Q: The target is a HAD family phosphatase from Collinsella.

Target sequence: MRGECMIKAVIFDMDGTLIDSERIAIIAWNRSAKRFGFEIPLEMLHGFIGMTRDACMGTLTEHVGSERIANEMFEDHKVIEDELYSTMLDLKPGAREVVENLHARGLKLAVATSTRTIQAHEKFDRFGLTPYFDVFTCGDELNRSKPEPDIFLLAASRLGVDPASCVVVEDSFNGVRAGHAAGMHTIMVPDINNPTKEIAKLAEAVVPALSDVEPKLVELGLLA

Starting minibinder: MSEEDLEAIFYFYADMFIELLELKRRNKDADPEIREALDEMIDDVFELLLEADEARRRARRRRR

Backbone model:
Amino acid sequence: MRGECMIKAVIFDMDGTLIDSERIAIIAWNRSAKRFGFEIPLEMLHGFIGMTRDACMGTLTEHVGSERIANEMFEDHKVIEDELYSTMLDLKPGAREVVENLHARGLKLAVATSTRTIQAHEKFDRFGLTPYFDVFTCGDELNRSKPEPDIFLLAASRLGVDPASCVVVEDSFNGVRAGHAAGMHTIMVPDINNPTKEIAKLAEAVVPALSDVEPKLVELGLLA
Amino acid sequence: MSEEDLEAIFYFYADMFIELLELKRRNKDADPEIREALDEMIDDVFELLLEADEARRRARRRRR
Repeated sequence: MRGECMIKAVIFDMDGTLIDSERIAIIAWNRSAKRFGFEIPLEMLHGFIGMTRDACMGTLTEHVGSERIANEMFEDHKVIEDELYSTMLDLKPGAREVVENLHARGLKLAVATSTRTIQAHEKFDRFGLTPYFDVFTCGDELNRSKPEPDIFLLAASRLGVDPASCVVVEDSFNGVRAGHAAGMHTIMVPDINNPTKEIAKLAEAVVPALSDVEPKLVELGLLA
Repeated sequence: MSEEDLEAIFYFYADMFIELLELKRRNKDADPEIREALDEMIDDVFELLLEADEARRRARRRRR
């Protein structure tokens, strides 16, 4: 076989990568905080996005001074988010096009998300994107979350491809760490946070938009 | 306009949008004319919310 670096699969993160979750998350948190008599600075809210419940709880508990209140606020914000999904949830710019274009190239596609299986499918079904994906791997299927590589390795296993033939598309620091730890090509498309020097070294490329992903893969010799 | 001002405008329209959705839910059995007016208000506020959201994000991107 030739020594080419052609990829066989692309594994997308969902929240902040294909789906514009920031707008709903910050609205829901801000409204829940007001209900409980608190204000949460936007930079703190941005630190919650893409993090596990456990990772958020320490910071939130310290901020509000009560683990019980923090737990209630977390559950309340989830209720608010669920109510807003039908009216406010949208794709990231270029998400439909990049999924369609990569699918048309014959690549296997997967989603790897910290979101629970039921919610992840609901979001993609809503946008008609589910048929483009061969595999979903979701947060409730695994014991270890990003930055551990487990979710990406499971996706590659279900797709039947070697990790080295996979590209991860991610917006988050932990997602980039997970993709790199999985031995996969990792393209970062920042949503909220620009990469640090450390994160930029782990990503094979950082591009400003999803529309840049396919051209970047061609430039890198990973796609024809 | 500062990034903080744009964030405040974003939250203002977000709160208004949510209140209109709640009002629509409470009035699901109202006259069709009233429900249509609520839908028009919701659409108008949502458009403003999306504009504020984009302006806020553009200001954040310009920090780099």

All structures and mutation effects here are computational predictions, not measurements.

What does the binder mutant L21K/R56D/R60L do to predicted affinity for the target?

A: It reduces it sharply, and no reliable complex emerges. In the starting design, Leu21 rests against the target's Thr87. Arg56 forms a salt bridge with the target's Glu22, while Arg60 pairs with its Glu43 and hydrogen-bonds to its Ile192 backbone. Aspartate at 56 could turn attraction into repulsion, but the three mutations cannot be judged separately. The starting design remains the incumbent.

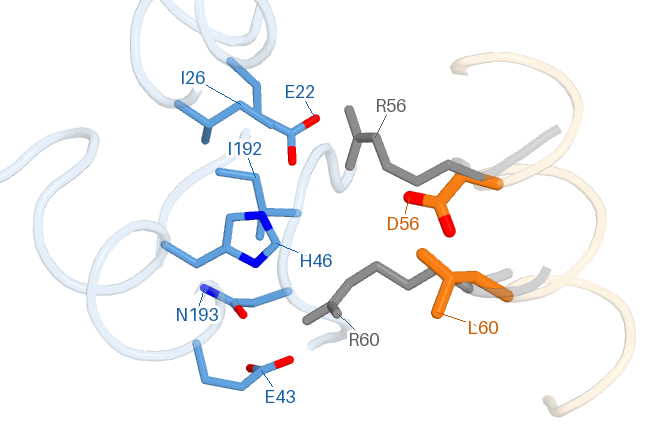
R56D and R60L near the target's Glu22, Glu43 and Ile192, with old side chains gray, new ones orange and target residues blue. Throughout, dashed lines are the polar contacts of just the one model drawn; the text goes by what most predictions agree on, which may be fewer bonds.

Q: Is predicted binding better after E7R/F10Y/E19K, or not?

A: It is far worse, with no dependable placement. On the binder's first helix, Glu7 touches the target's Leu42, Phe10 lies against its Arg23, Ile26 and Ile27, and Glu19 pairs with its Arg31. Lysine would face a like charge, and tyrosine would bring a hydroxyl to a largely greasy patch. Either might contribute.

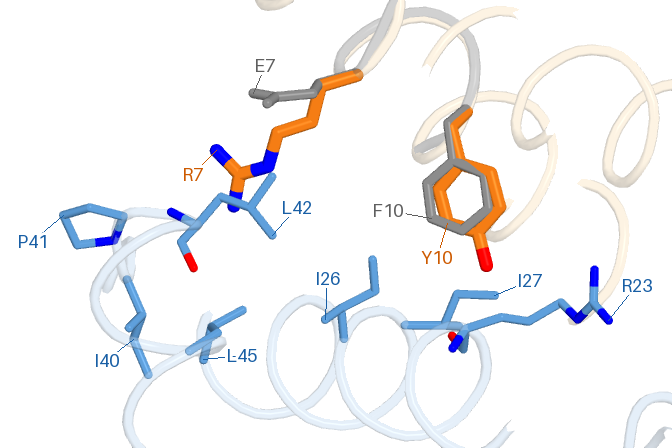
E7R and F10Y beside the target's Ile26, Ile27 and Leu42.

Q: How does D15S/L49R affect the computed favourability of binding?

A: It goes down steeply, and the binder's position becomes uncertain. Serine cannot keep Asp15's salt bridges to the target's Arg31 and Lys34. On the second helix, arginine puts a charge where Leu49 meets the target's hydrophobic Met88. Both are plausible costs.

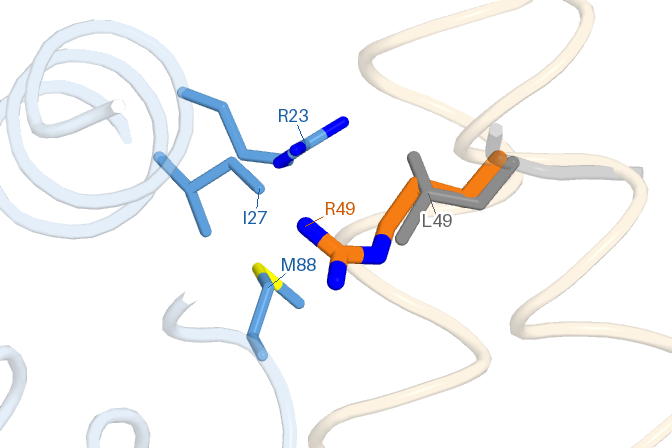
L49R near the target's Arg23, Ile27 and Met88.

Q: In the predictions, is L49D alone an upgrade or a downgrade?

A: A large downgrade, again without a trustworthy complex. Aspartate is short, charged and costly to take out of water, so it probably makes a poor substitute for leucine against the target's Met88.

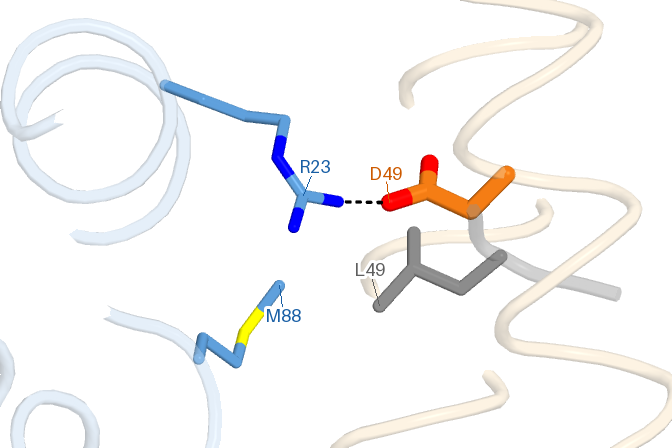
L49D with the target's Arg23 and Met88.

Q: What does I18L do to modelled affinity?

A: It raises it, and this mutant becomes the incumbent. Ile18, in the first helix, touches the target's Arg31 and Leu84. Leucine keeps both and also reaches its Ile80, perhaps because branching farther from the backbone fits this hydrophobic patch better.

Elsewhere, the binder's Phe17 gains the target's Leu84, and Phe46 gains its Thr87. Contacts from the binder's Leu21 to Thr87, Arg60 to the Ile192 backbone and Arg64 to Asn194 drop away.

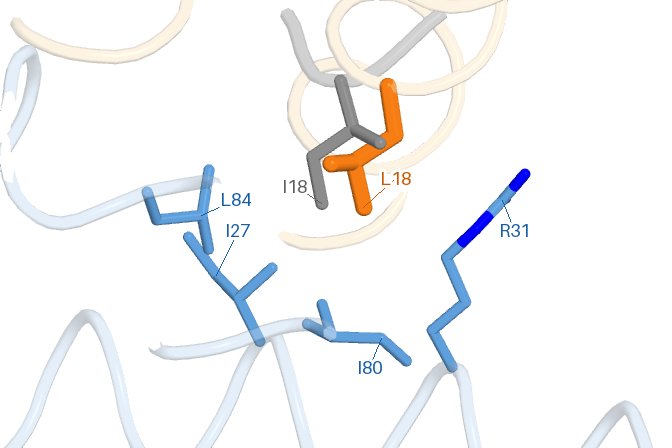
I18L among the target's Ile27, Arg31, Ile80 and Leu84.

Q: With Leu18 in place, is binding expected to be better after R57F?

A: No, it is much worse, and the binder finds no convincing position. Arg57, in the second helix, forms a salt bridge with the target's Asp20, although it also lies near the target's positive Arg23. Phenylalanine removes both attraction and repulsion, and the result suggests that the salt bridge matters more.

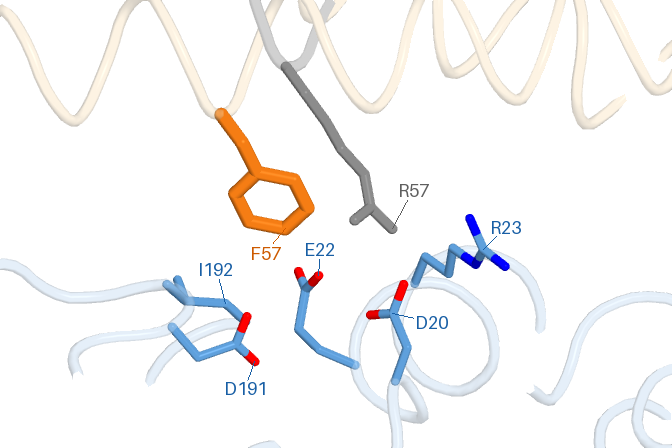
R57F near the target's Asp20, Glu22 and Arg23.

Q: How is the predicted favourability of binding affected by F46R/R60L?

A: It goes up, and both mutations are carried forward. Phe46 simply leans on the target's Thr87, whereas arginine hydrogen-bonds to that residue's backbone and lies along Met88. A long chain with a polar tip can serve both purposes. At 60, leucine gives up the incumbent's salt bridge to the target's Glu22 and only grazes its His46.

The binder's Leu18 also gains the target's Ile27 and Leu50 gains its Met88, while Tyr11 loses its Ile26. Arg46 looks the likelier benefit, but it is not tested alone.

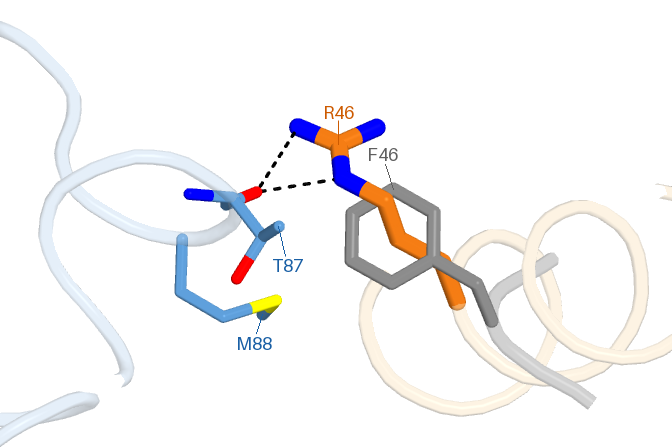
F46R beside the target's Thr87 and Met88.

Q: Is A14M/R46E/L60A a predicted upgrade or downgrade?

A: A downgrade, with the binder docked differently. Ala14 sits against the target's Ile27, but methionine meets its Arg23 and Ile192 instead. Glu46 leaves the target's Thr87 and Met88 to pair with its Arg31, and Ala60 makes no lasting contact. Crowding at 14 or charge reversal at 46 could drive the rearrangement. The incumbent stays.

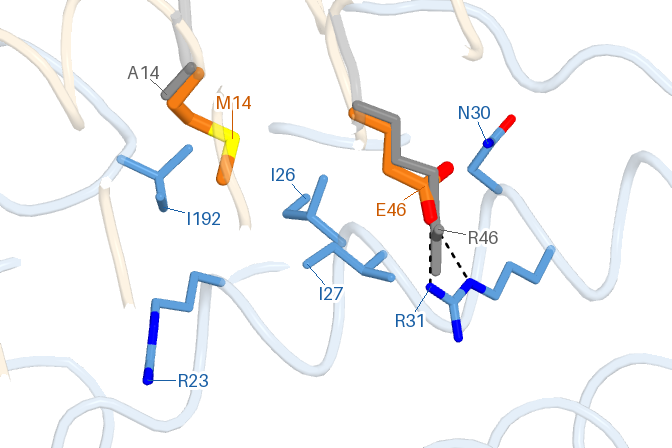
A14M and R46E with the target's Arg23, Ile27, Arg31 and Ile192, the old binder overlaid on the new pose.

Q: What does E7F/E19D/L60Y do to computed affinity?

A: It raises it, and all three join the incumbent. Phe7 keeps glutamate's contact with the target's Leu42 but offers a hydrophobic ring. Asp19 preserves the salt bridge to the target's Arg31. Where Leu60 only brushes the target's His46, tyrosine spans Leu42, His46 and Ile192.

The binder's Asp15 adds a backbone hydrogen bond to the target's Arg31. Its Arg61 bonds to the target's Asp191 backbone, though near the like-charged Lys92. Better aromatic coverage around Leu42 is a reasonable explanation, but no single mutation can take the credit.

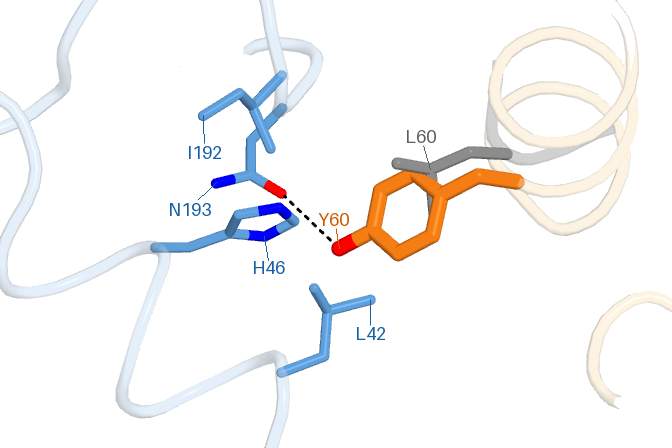
L60Y with the target's Leu42, His46 and Ile192.

Q: Is predicted binding better after E33R, or not?

A: It is essentially unchanged, so the incumbent keeps Glu33. Neither side chain at this second-helix position engages the target consistently, which may be why a charge reversal is tolerated.

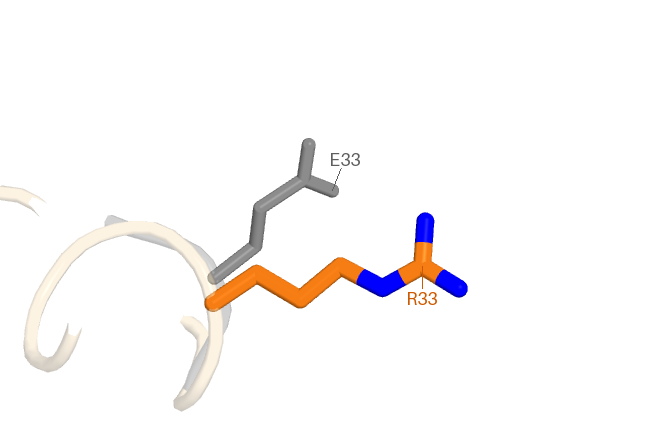
E33R, with no target residue near enough to draw.

Q: How does E3V/A14G/R64Q affect the modelled favourability of binding?

A: It falls a long way, leaving no reliable arrangement. The binder's Glu3 has no persistent partner, and its terminal Arg64 only skims the target's Asn194. Glycine at 14 removes the methyl group facing the target's Ile27 and may loosen the helix, though this mutant cannot establish that as the cause.

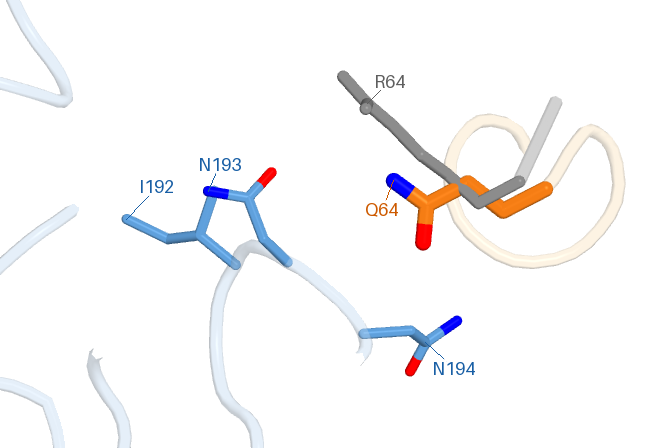
R64Q near the target's Ile192, Asn193 and Asn194.

Q: For expected binding, is F10M/D15K/F17M an upgrade or a downgrade?

A: A severe downgrade, with no credible docking. Phe10 covers the target's Ile26 and Ile27, and Phe17 covers its Leu84, Thr87 and Met88. Methionine is hydrophobic but lacks their broad, rigid faces. Lysine at 15 would confront the target's Arg31 and Lys34, both salt-bridge partners of Asp15. Any of these could hurt.

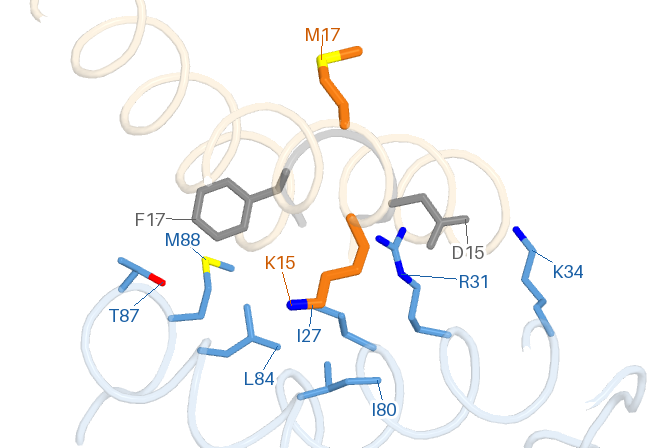
D15K and F17M near the target's Arg31, Lys34, Leu84, Thr87 and Met88.

Q: What does F10A/L21R/E22N do to predicted affinity?

A: It reduces it greatly, and the binder moves on the target. Ala10 loses the ring's contacts with the target's Ile26 and Ile27. Arg21 hydrogen-bonds to the target's Glu83 backbone, where leucine only grazes Glu83 and Leu84. The binder's Asn22 brushes the target's Arg31, while the original glutamate has no regular partner.

The binder's N-terminal end picks up contacts with the target's Ile26, Leu42 and His46. However, Phe17 loses the target's Met88, Leu18 its Ile80 and Arg46 the bond to its Thr87. Every mutant replacing Phe10 fares badly, suggesting an anchor, although each carries other mutations.

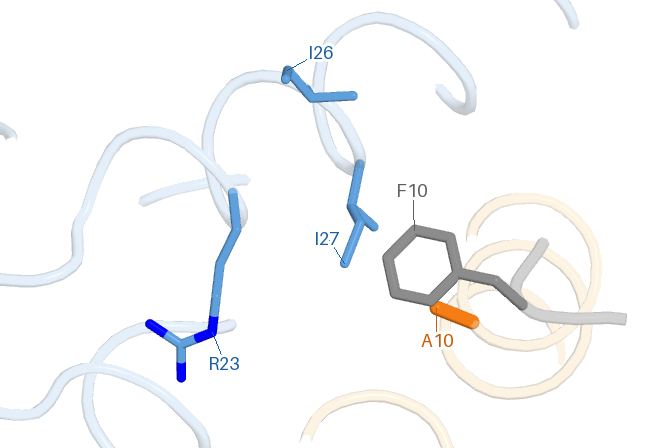
F10A beside the target's Arg23, Ile26 and Ile27.

Q: Is computed binding better after L49M?

A: No, it is far worse, even though methionine still touches the target's Met88 as leucine does. The binder's Phe10 loses the target's Ile26, Leu50 its Met88 and Tyr60 its Leu42, while Tyr11 regains Ile26. Together with the aspartate and arginine results, this suggests that position 49 needs leucine's shape as well as its hydrophobicity.

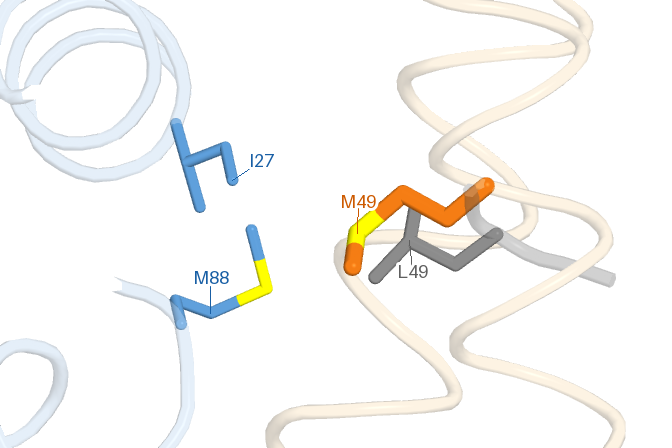
L49M with the target's Ile27 and Met88.

Q: How is the predicted favourability of binding affected by E4Q?

A: It drops heavily, and the complex is no longer well defined. Glu4, near the start of the first helix, has no stable target partner, so the contacts do not explain this.

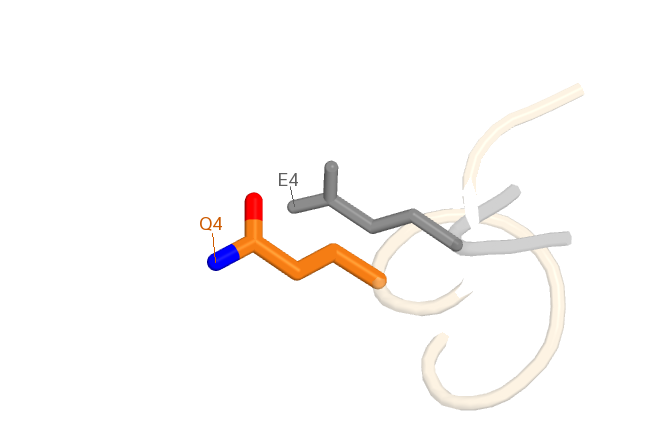
E4Q, with no target residue within drawing range.

Q: Is R64Q by itself a modelled upgrade or downgrade?

A: A large downgrade, with the binder's placement unresolved. Arg64's faint contact with the target's Asn194 hardly accounts for that. Since this mutation is enough alone, the E3V/A14G/R64Q result says little about Gly14 or Val3.

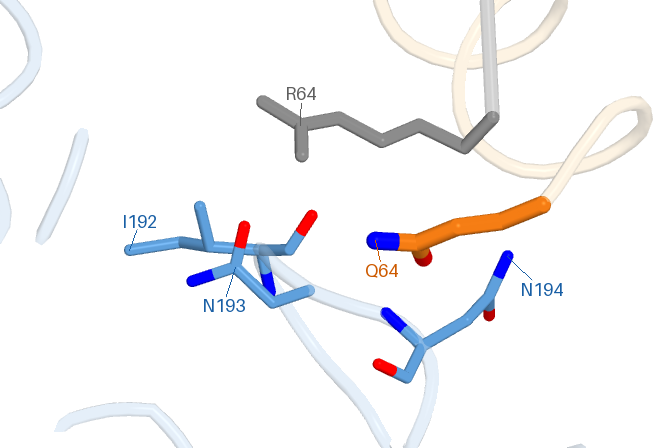
R64Q beside the target's Ile192, Asn193 and Asn194.

Q: What does R57K do to expected affinity?

A: It reduces it sharply. Arg57 bridges the target's Asp20 and Glu22, despite the nearby positive Arg23 and Lys92. Lysine pairs with the target's Asp90 instead, and the binder slides. Its Phe7 trades the target's Leu42 for Ile26, Phe10 trades Ile26 for Met88, Tyr11 gains Ile27, and Asp15 loses Lys34. Since phenylalanine also fares badly, the site probably needs arginine's reach and broad charged tip, beyond positive charge alone.

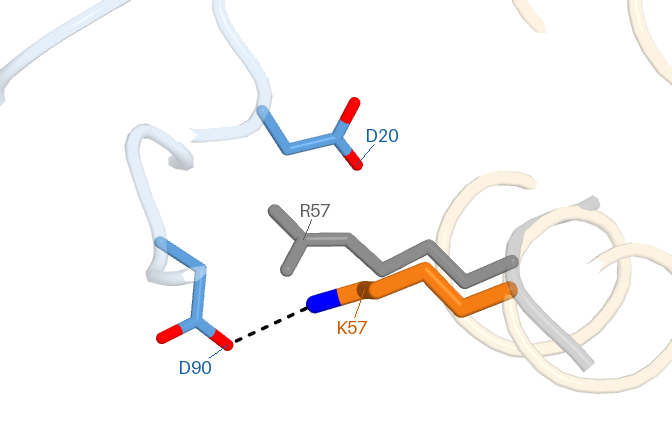
R57K with the target's Asp20 and Asp90, the old binder overlaid on the new pose.

Q: Which design comes out best overall?

A: The one carrying E7F/I18L/E19D/F46R/R60Y relative to the start. It is predicted to bind far better than the starting design, with a confidently modelled interface.

Final sequence: MSEEDLFAIFYFYADMFLDLLELKRRNKDADPEIREALDEMIDDVRELLLEADEARRRAYRRRR

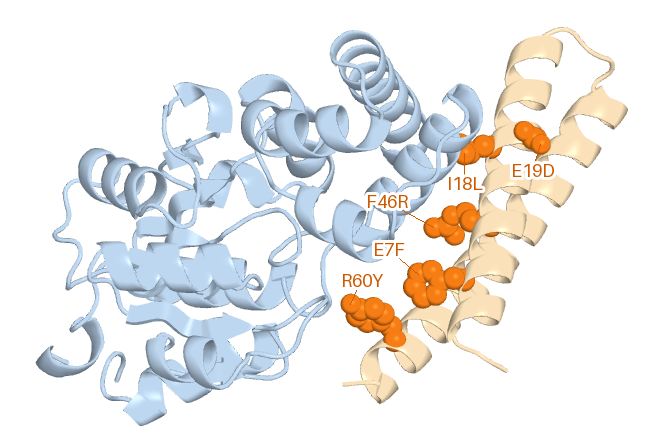
The final complex, with the target pale blue, the binder pale orange and side chains that differ from the start as orange spheres.

Q: What does this target want from a binder?

A: The predictions favour hydrophobic coverage flanked by matched charges. On the binder's first helix, that means Phe7 against the target's Leu42, Phe10 and a small Ala14 over its Ile26/Ile27 patch, and Phe17 and Leu18 across the surface formed by its Ile80, Leu84, Thr87 and Met88. Acidic side chains at 15 and 19 complement the target's Arg31, with Asp15 also reaching its Lys34.

On the second helix, they favour Arg46 at the target's Thr87 backbone, leucines at 49 and 50 against its Met88, and Asp53 opposite its Arg23. Arg56 and Arg57 serve the target's acidic Asp20/Glu22 patch, and Tyr60 spans its Leu42, His46 and Ile192. Single mutations support Leu18, Leu49 and Arg57 directly, while the others rest on combined mutations or contacts alone.

The predictions argue against reversing paired charges, removing the aromatic rings, or substituting even similar residues at 49 and 57. Sparse contact is also no guarantee of freedom: binder position 33 tolerates a charge reversal, but Glu4 and Arg64 are best kept.